The target was the GIY-YIG nuclease family protein from Thermosphaera aggregans.

Target sequence: MSIREDALDSPGCYVLALIVSKNLEVKTRSSFFQIPKGVYFYVGSARGAGGVKARVFRHILRQGGRHWHIDYLLGAEEVYVSGFYAIPSQKEWDCEVEVARALSTALKPIPGFGCTDKVKDVSHLFECNHSLEDCLAIVYELLREKVREPSWFQNI

Starting minibinder sequence: MDAYEAILALLKEAYESGDAEEALEAAADRLEALFEEIGADALSDDQQVDILAYVFLALNEHGIGDPEIRRIARRIYRVLMRIRRERR

This is the structural model for those sequences.
């Protein structure tokens, strides 16, 4: 089983790379977000038995309901998932928190997105004001500081 | 072997072998035929996830710069999205 296949089957977290092709207003049950056209990265966790695979591909296939902020964003046809990083869990390391912290050092947060109960977490959705290629390189280098080999999967 | 298992075996072959285009096309053909025969109930949600995961594995191992592999992967993705649309 390759490193890529192991990363999909493992519990951990993930970073979705998103392209938003026009300015959006995302209204959830309790929140409202303005999402300008651009490149974005969303940090999520996958702690269940199905691992990163189950969570990410449910997002891509739109199999979930309207439960999380990301579900509302992905409901817009103007949002394209260009790919994702898969990050297996490590002991004594909250992957989602550490990855969000790392992204916040270089990317602009969308405040409050994907975090409703954590005072220390500013956001789990981050805007990147560069080309997709440059943004992917920035994010990869930030992730490498925290994990040995984050696995990139490019969308079709 | 049921139709899902045959499709998944072809996708694993596409990921694991140097003949990814042929195996992926065979998987696409079978999936399209299965959908035409059965429709939106052809695959469970978990089966759809497993299929798409191996398409991504095959694409990222062999196909990023290969327009034929990408075209075939899109055929599979479109069937899965039609299943989603028809279940709404």
């Amino acid at each position: 089983m390759s490193i890529r296949e192991d990363a999909l089957d493992s519990p951990g977290c993930y970073v979705l790379a998103l392209i938003v092709s026009k300015n959006l207003e995302v209204k959830t049950r309790s929140s409202f977000f303005q999402i300008p056209k651009g490149v974005y990265f969303y940090v999520g966790s996958a702690r269940g038995a199905g691992g990163v695979k189950a969570r990410v591909f449910r997002h891509i296939l739109r199999q979930g309901g309207r439960h999380w902020h990301i579900d509302y964003l992905l409901g817009a046809e103007e949002v394209y998932v260009s790919g994702f990083y898969a990050i297996p869990s490590q002991k004594e390391w909250d992957c989602e928190v550490e990855v969000a912290r790392a992204l916040s050092t270089a990317l602009k947060p969308i405040p409050g997105f994907g975090c409703t109960d954590k005072v220390k977490d500013v956001s789990h959705l981050f805007e990147c004001n560069h080309s997709l290629e440059d943004c992917l390189a920035i994010v990869y280098e930030l992730l490498r500081e925290k994990v040995r080999e984050p696995s990139w999967f490019q969308n079709i | 072997m049921d139709a899902y298992e045959a499709i998944l075996a072809l996708l694993k072959e596409a990921y694991e072998s140097g003949d990814a285009e042929e195996a992926l096309e065979a998987a696409a053909d079978r999936l399209e035929a299965l959908f035409e025969e059965i429709g939106a109930d052809a695959l469970s949600d978990d089966q759809q996830v497993d299929i798409l995961a191996y398409v991504f594995l095959a694409l990222n191992e062999h196909g990023i710069g290969d327009p034929e592999i990408r075209r075939i992967a899109r055929r599979i993705y479109r069937v899965l999205m039609r299943i989603r649309r028809e279940r709404r």

None of these binders was made or assayed; all structures and effects on binding are predictions.

The first design changed binder aspartate 50 to glutamine, phenylalanine 56 to lysine, leucine 57 to phenylalanine and asparagine 60 to arginine. It severely underperformed the starting binder in silico, and the latter remained the parent. No reliable binding mode emerged. In the parent, Asp50 formed a salt bridge with target Lys53, Leu57 and Asn60 met target Phe153, and Phe56 lay against target Phe57, Ile60 and Phe84. A charged lysine probably suited this hydrophobic patch poorly, although its effect was not isolated.

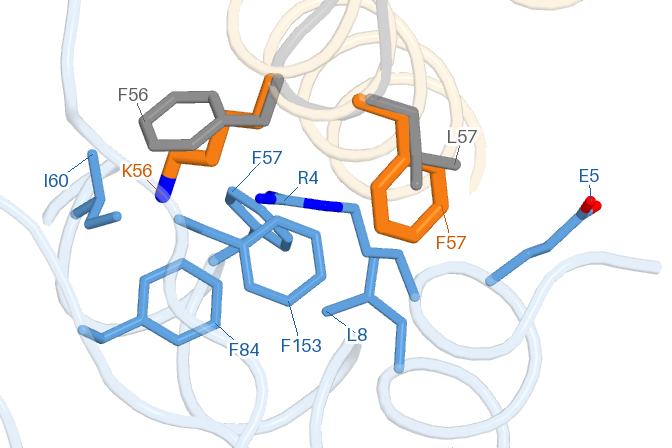
Phenylalanine 56 to lysine and leucine 57 to phenylalanine, overlaid on the parent's pose near target Leu8, Phe57, Ile60 and Phe84, with old side chains gray, new ones orange and target residues blue. Each close-up shows one of several predicted models, with close polar atoms joined by dashes; the description keeps to bonds found in a majority of the models.

Mutating isoleucine 64 to threonine and arginine 70 to serine was predicted to be harmless but no help, and the parent was kept. Thr64, in a binder loop, still met target Gln154. Ser70, in helix 4, only grazed target Ile156, whose backbone the arginine had hydrogen-bonded, suggesting that this bond was dispensable.

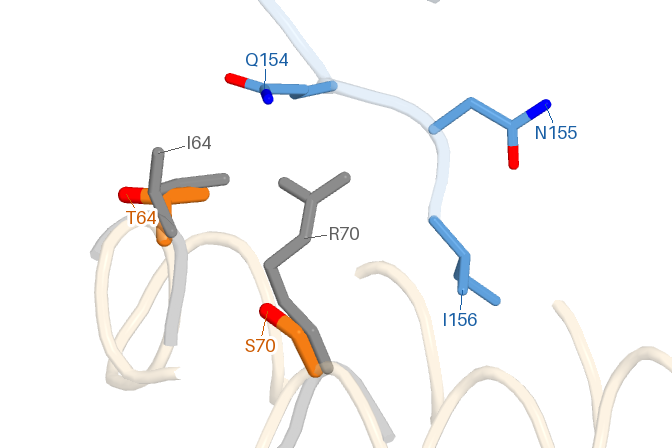
Isoleucine 64 to threonine and arginine 70 to serine, beside target Gln154, Asn155 and Ile156.

With tyrosine 15 changed to phenylalanine and glutamate 16 to tyrosine, both in helix 1, the modelled interface improved, and this design became the parent. Phe15 gave up a hydrogen bond to target Ser2 but stayed against target Glu5. Glu16 had made no lasting contact, whereas Tyr16 hydrogen-bonded to Glu5. Replacing an acid with a donor near this carboxylate may have supplied the gain.

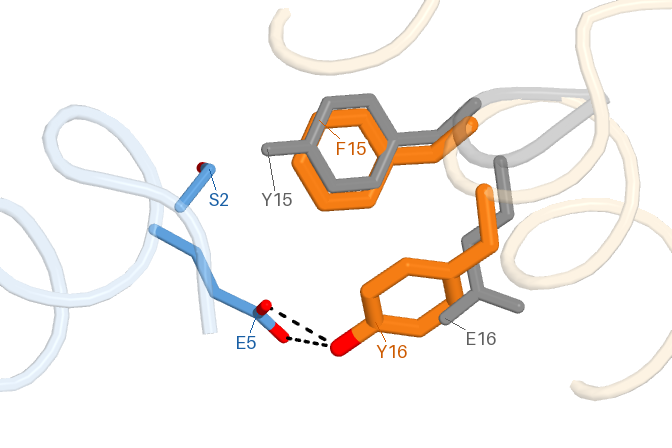
Tyrosine 15 to phenylalanine and glutamate 16 to tyrosine, with target Ser2 and Glu5.

Changing alanine 53 to leucine and leucine 59 to histidine, in helix 3, sharply decreased predicted affinity, and neither mutation was retained. Leu53 still met target Lys53 and Phe57, and His59 still met target Ile156. However, binder Val49 lost target Lys53, and binder Leu57 and Asn60 lost target Arg4. The bulkier leucine may have displaced the helix, or the polar histidine may have been a poor partner for isoleucine.

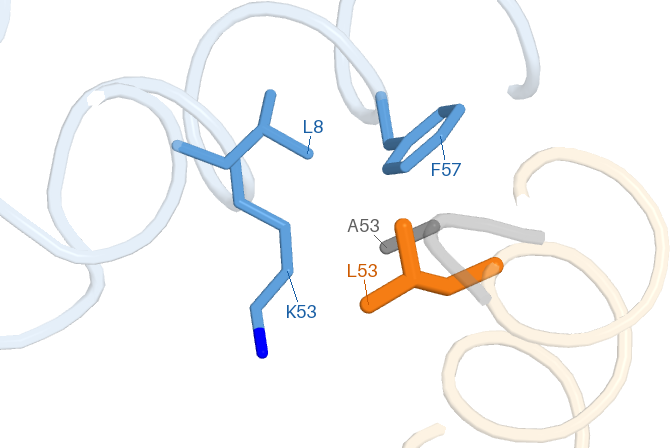
Alanine 53 to leucine, near target Leu8, Lys53 and Phe57.

The next design combined tyrosine 54 to alanine, phenylalanine 56 to methionine, isoleucine 64 to leucine and arginine 70 to threonine. It was predicted to be very harmful and was discarded. Ala54 lost the tyrosine's packing and hydrogen bond with target Glu5, while Met56 reached target Phe153 but no longer Ile60, Phe84 or Gln154. Leu64 kept its contact, and Thr70 made none consistently. Since positions 64 and 70 had tolerated substitution earlier, the two lost aromatic rings were the likelier cause.

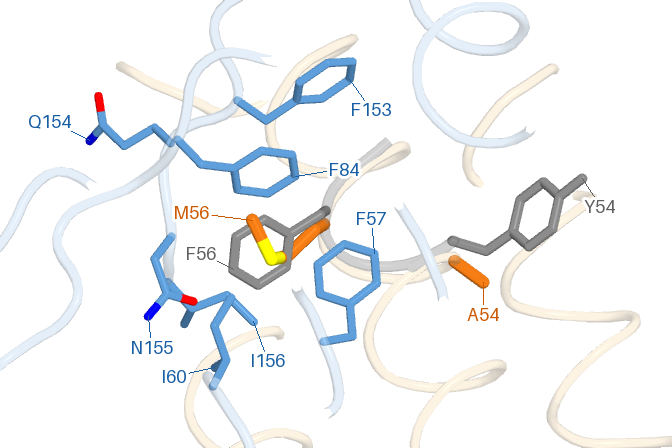
Phenylalanine 56 to methionine and tyrosine 54 to alanine, with target Phe57, Ile60, Phe84 and Phe153.

When phenylalanine 15 was mutated to tryptophan and leucine 57 to valine, the modelled interface deteriorated badly, so the parent stood. Leu57 had reached target Arg4, Glu5, Leu8 and Phe153, but the shorter valine merely brushed Leu8. Trp15 met target Ser2 instead of Glu5, and binder Tyr16 lost its hydrogen bond to that glutamate. Either mutation could have loosened the hold on the target's N-terminal helix.

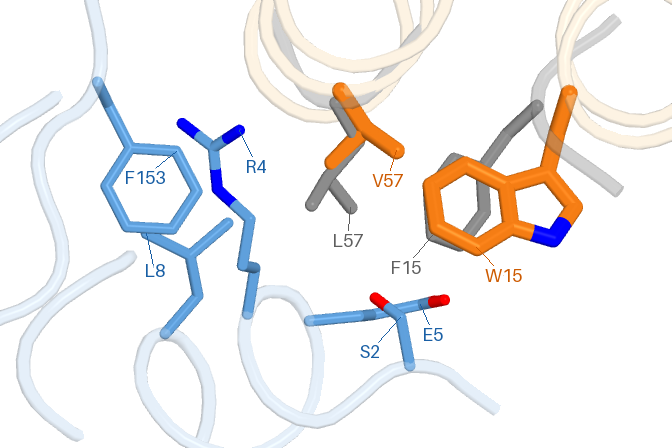
Leucine 57 to valine and phenylalanine 15 to tryptophan, with target Ser2, Arg4, Glu5, Leu8 and Phe153.

A design carrying aspartate 45 to glutamate, valine 49 to isoleucine, alanine 53 to lysine and leucine 59 to glutamate underperformed in silico and was dropped. Glu45 exchanged target Gln63 for a salt bridge with target Arg58. Binder Lys53 paired with target Glu5 and Asp9, but also approached the like charge of the target's own Lys53. Both it and Ile49 lost target Phe57, and Glu59 scarcely reached target Ile156. The new salt bridges apparently did not offset the repulsion and lost hydrophobic contact.

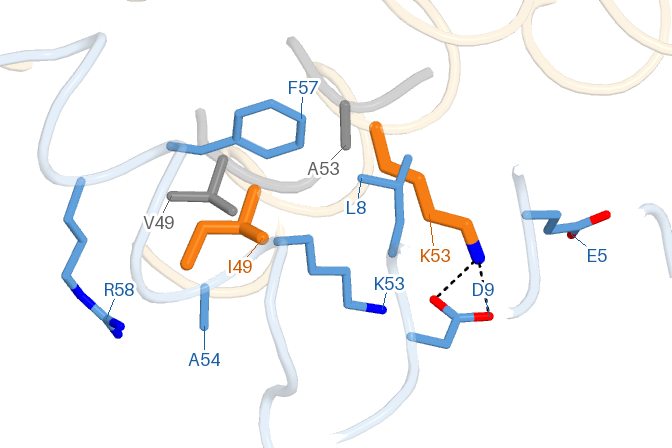
Alanine 53 to lysine and valine 49 to isoleucine, among target Glu5, Asp9, Lys53, Ala54 and Phe57.

Substituting aspartate 45 to asparagine and phenylalanine 56 to tryptophan left predicted affinity essentially unchanged, and the parent was retained. Asn45 preserved the contacts with target Gln63, including a backbone hydrogen bond that needed no charge. Trp56 extended to target Gly83 and Phe153, but both it and binder Val55 lost target Ile156. The patch thus seemed to accommodate a larger ring.

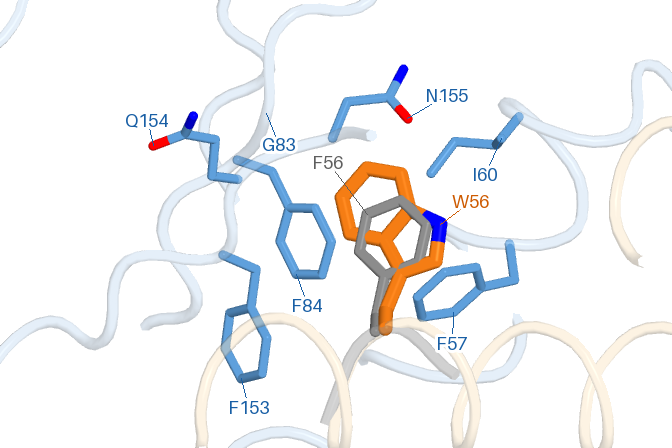
Phenylalanine 56 to tryptophan, against target Phe57, Ile60, Gly83, Phe84 and Phe153.

Mutation of leucine 59 to phenylalanine and isoleucine 72 to glutamate was predicted to be helpful, and both were carried forward. Phe59 lay against the target's C-terminal Ile156, as leucine had, and binder Arg70 lost its hydrogen bond there. Position 72, in helix 4, made no persistent target contact with either residue. The contacts did not explain the gain, though the ring may have covered Ile156 more fully.

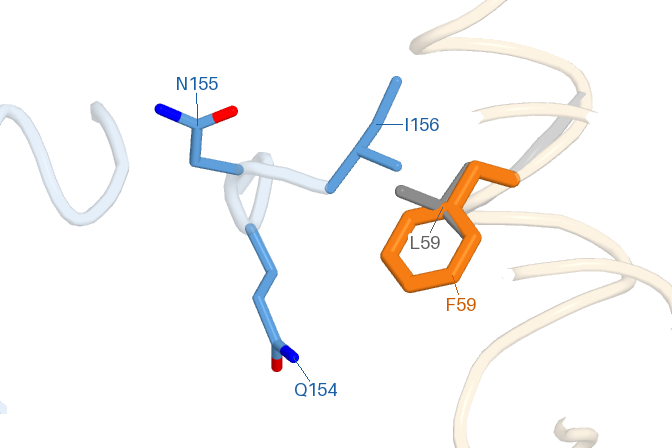
Leucine 59 to phenylalanine, beside target Gln154, Asn155 and Ile156.

The following design changed phenylalanine 15 to tryptophan, aspartate 50 to histidine, phenylalanine 59 back to leucine and leucine 80 to methionine. Predicted affinity decreased steeply, and none was adopted. His50 forfeited the salt bridge to target Lys53, Met80 made only marginal contact with target Leu61, and Leu59 stayed on target Ile156. As in the earlier design with Trp15, binder Tyr16 lost its hydrogen bond to target Glu5, hinting that the indole disturbed its neighbour.

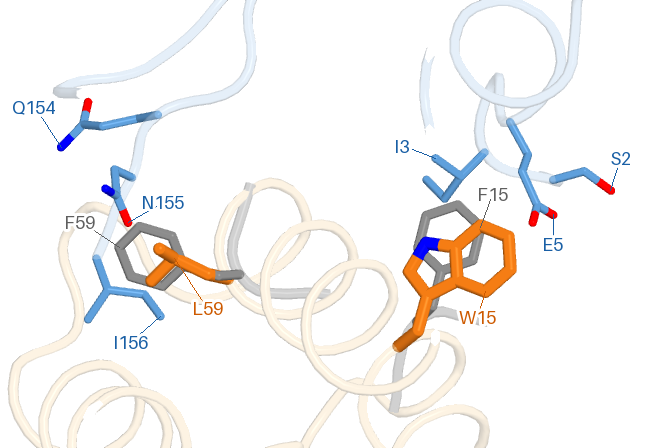
Phenylalanine 59 to leucine and phenylalanine 15 to tryptophan, with target Ser2, Glu5 and Ile156.

Valine 49 to aspartate, paired with leucine 52 to tyrosine, fell far short of the parent in silico and was set aside. Asp49 withdrew from target Lys53 and Phe57. Tyr52 kept the leucine's contacts with target Phe57, Ile60 and Leu61 and added a hydrogen bond to target Asn155, but binder Phe15 and Tyr16 lost target Glu5. Polar groups on this hydrophobic face of helix 3 may have shifted the whole binder.

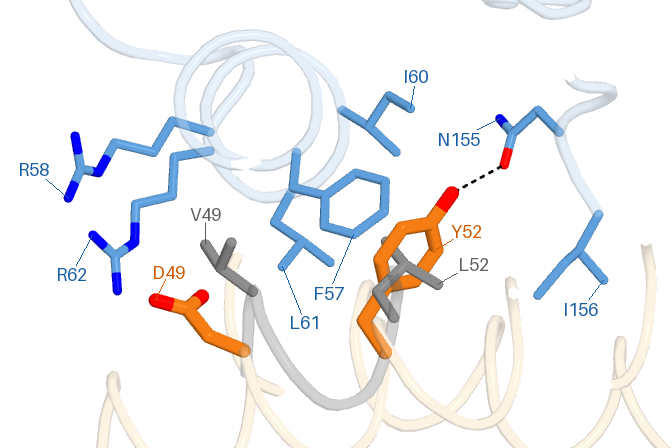
Leucine 52 to tyrosine and valine 49 to aspartate, near target Phe57, Ile60, Leu61 and Asn155.

Reverting phenylalanine 15 to tyrosine while changing arginine 84 to glutamate was neutral in silico, leaving the parent in place. Tyr15 regained its hydrogen bond to target Ser2 but left Glu5. Glu84, in helix 4, hydrogen-bonded to target Gln63, while binder Asp45 and Gln48 lost their bonds to that residue. These exchanges may have cancelled out.

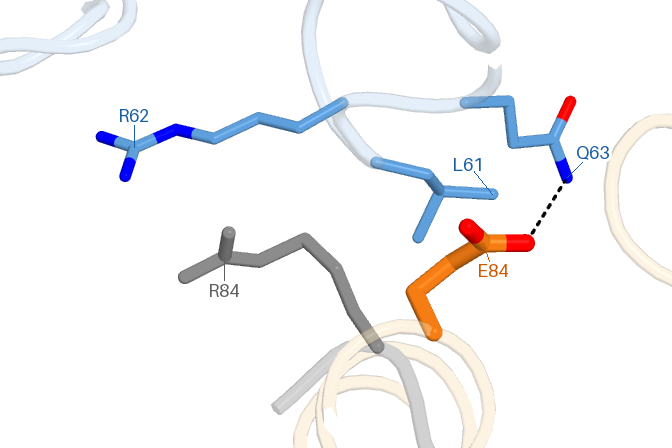
Arginine 84 to glutamate, beside target Leu61, Arg62 and Gln63.

Another design introduced aspartate 50 to glutamate, phenylalanine 56 to tryptophan, tyrosine 77 to glutamine and methionine 81 to phenylalanine. It outperformed the parent in silico and replaced it. Glu50 kept the salt bridge to target Lys53 and also lay along its side chain. Trp56 added target Gly83, Phe153 and Gln154, this time retaining Ile156. In helix 4, Gln77 hydrogen-bonded to target Asn155, which the tyrosine had only skimmed, and Phe81 covered target Ile60 as well as Leu61. Trp56 had brought no gain alongside Asn45, so the benefit may have come from the other mutations or their combination.

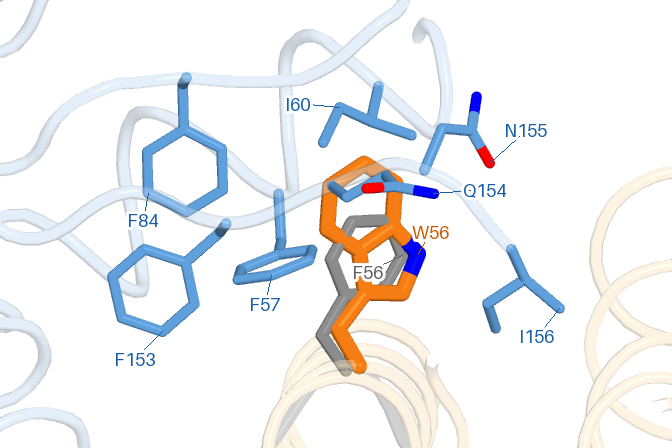
Phenylalanine 56 to tryptophan, among target Phe57, Ile60, Phe84, Phe153 and Ile156.

Changing glutamate 50 to serine and leucine 52 to proline made the modelled interface deteriorate greatly, and the parent was kept. Ser50 could not maintain the salt bridge to target Lys53, and Pro52 lost target Ile60. Nearby, binder Asp45 lost target Gln63 and binder Val49 lost target Phe57. Proline lacks a backbone NH and may have distorted helix 3.

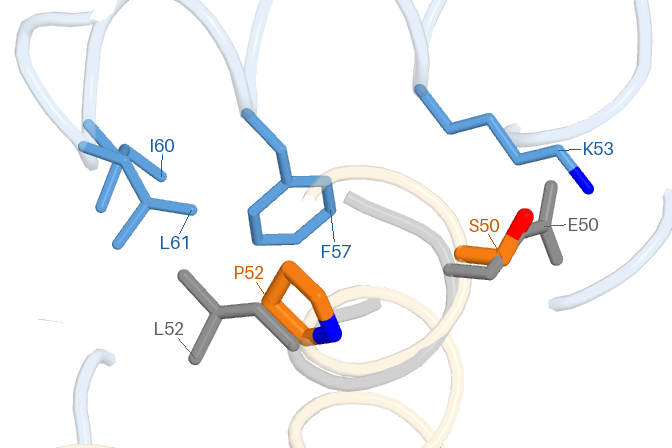
Leucine 52 to proline and glutamate 50 to serine, with target Lys53, Phe57, Ile60 and Leu61.

Aspartate 46 to glutamate together with arginine 84 to histidine had little predicted effect and was not carried forward. Glu46 lost the aspartate's salt bridge to target Arg58. His84 touched target Arg62, giving up the arginine's contacts with target Leu61 and Gln63. Both positions therefore appeared tolerant.

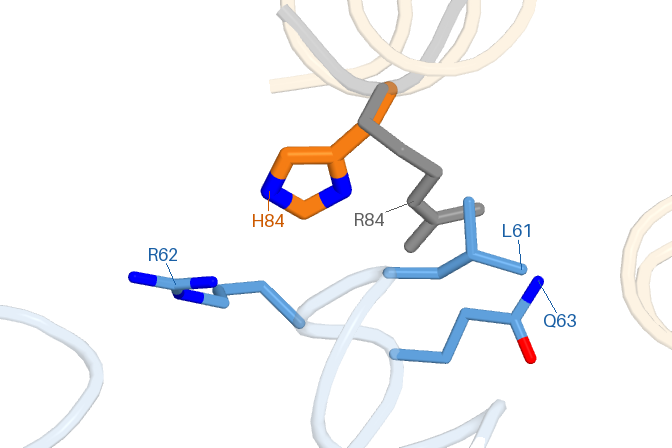
Arginine 84 to histidine, near target Leu61, Arg62 and Gln63.

The best design overall carried Phe15, Tyr16, Glu50, Trp56, Phe59, Glu72, Gln77 and Phe81. It far outperformed the starting binder in silico, and its interface was predicted with confidence.

Final sequence: MDAYEAILALLKEAFYSGDAEEALEAAADRLEALFEEIGADALSDDQQVEILAYVWLAFNEHGIGDPEIRREARRIQRVLFRIRRERR

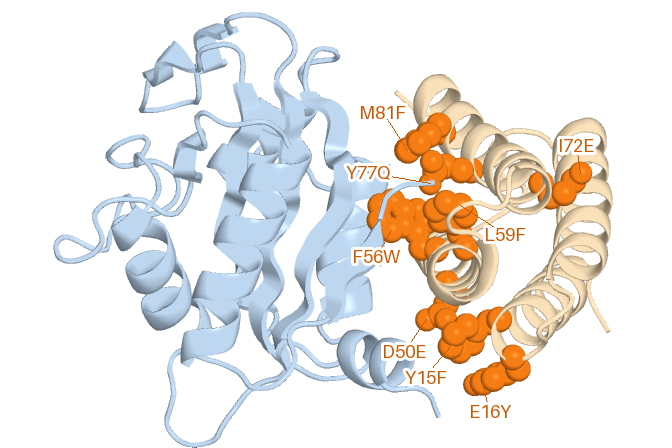
The final complex, with the target pale blue, the binder pale orange and side chains that differ from the start as orange spheres.

Taken together, the predictions favored an unbroken helix 3 with a hydrophobic face against target Phe57, Ile60, Leu61 and Phe84. That face comprised Val49, Leu52, a small Ala53 and phenylalanine or tryptophan at 56, with Phe81 alongside in helix 4. At the target's C-terminus, they favored Phe59 on Ile156, with Asn60 and Gln77 hydrogen-bonding to target Gln154 and Asn155. At its N-terminal helix, they favored Leu57 against Leu8 and the binder's Tyr16 and Tyr54 as donors to Glu5, with phenylalanine or tyrosine at 15. An acidic residue at 50 complemented target Lys53, while binder positions 46, 64, 70 and 84 tolerated the substitutions tried.

Because mutations were always combined, individual contributions remained inferences. With that caveat, the predictions disfavored charged or polar residues on the hydrophobic face or at 59, proline in helix 3, larger residues at 53, tryptophan at 15, replacement of Tyr54 or Leu57, and loss of the acid at 50.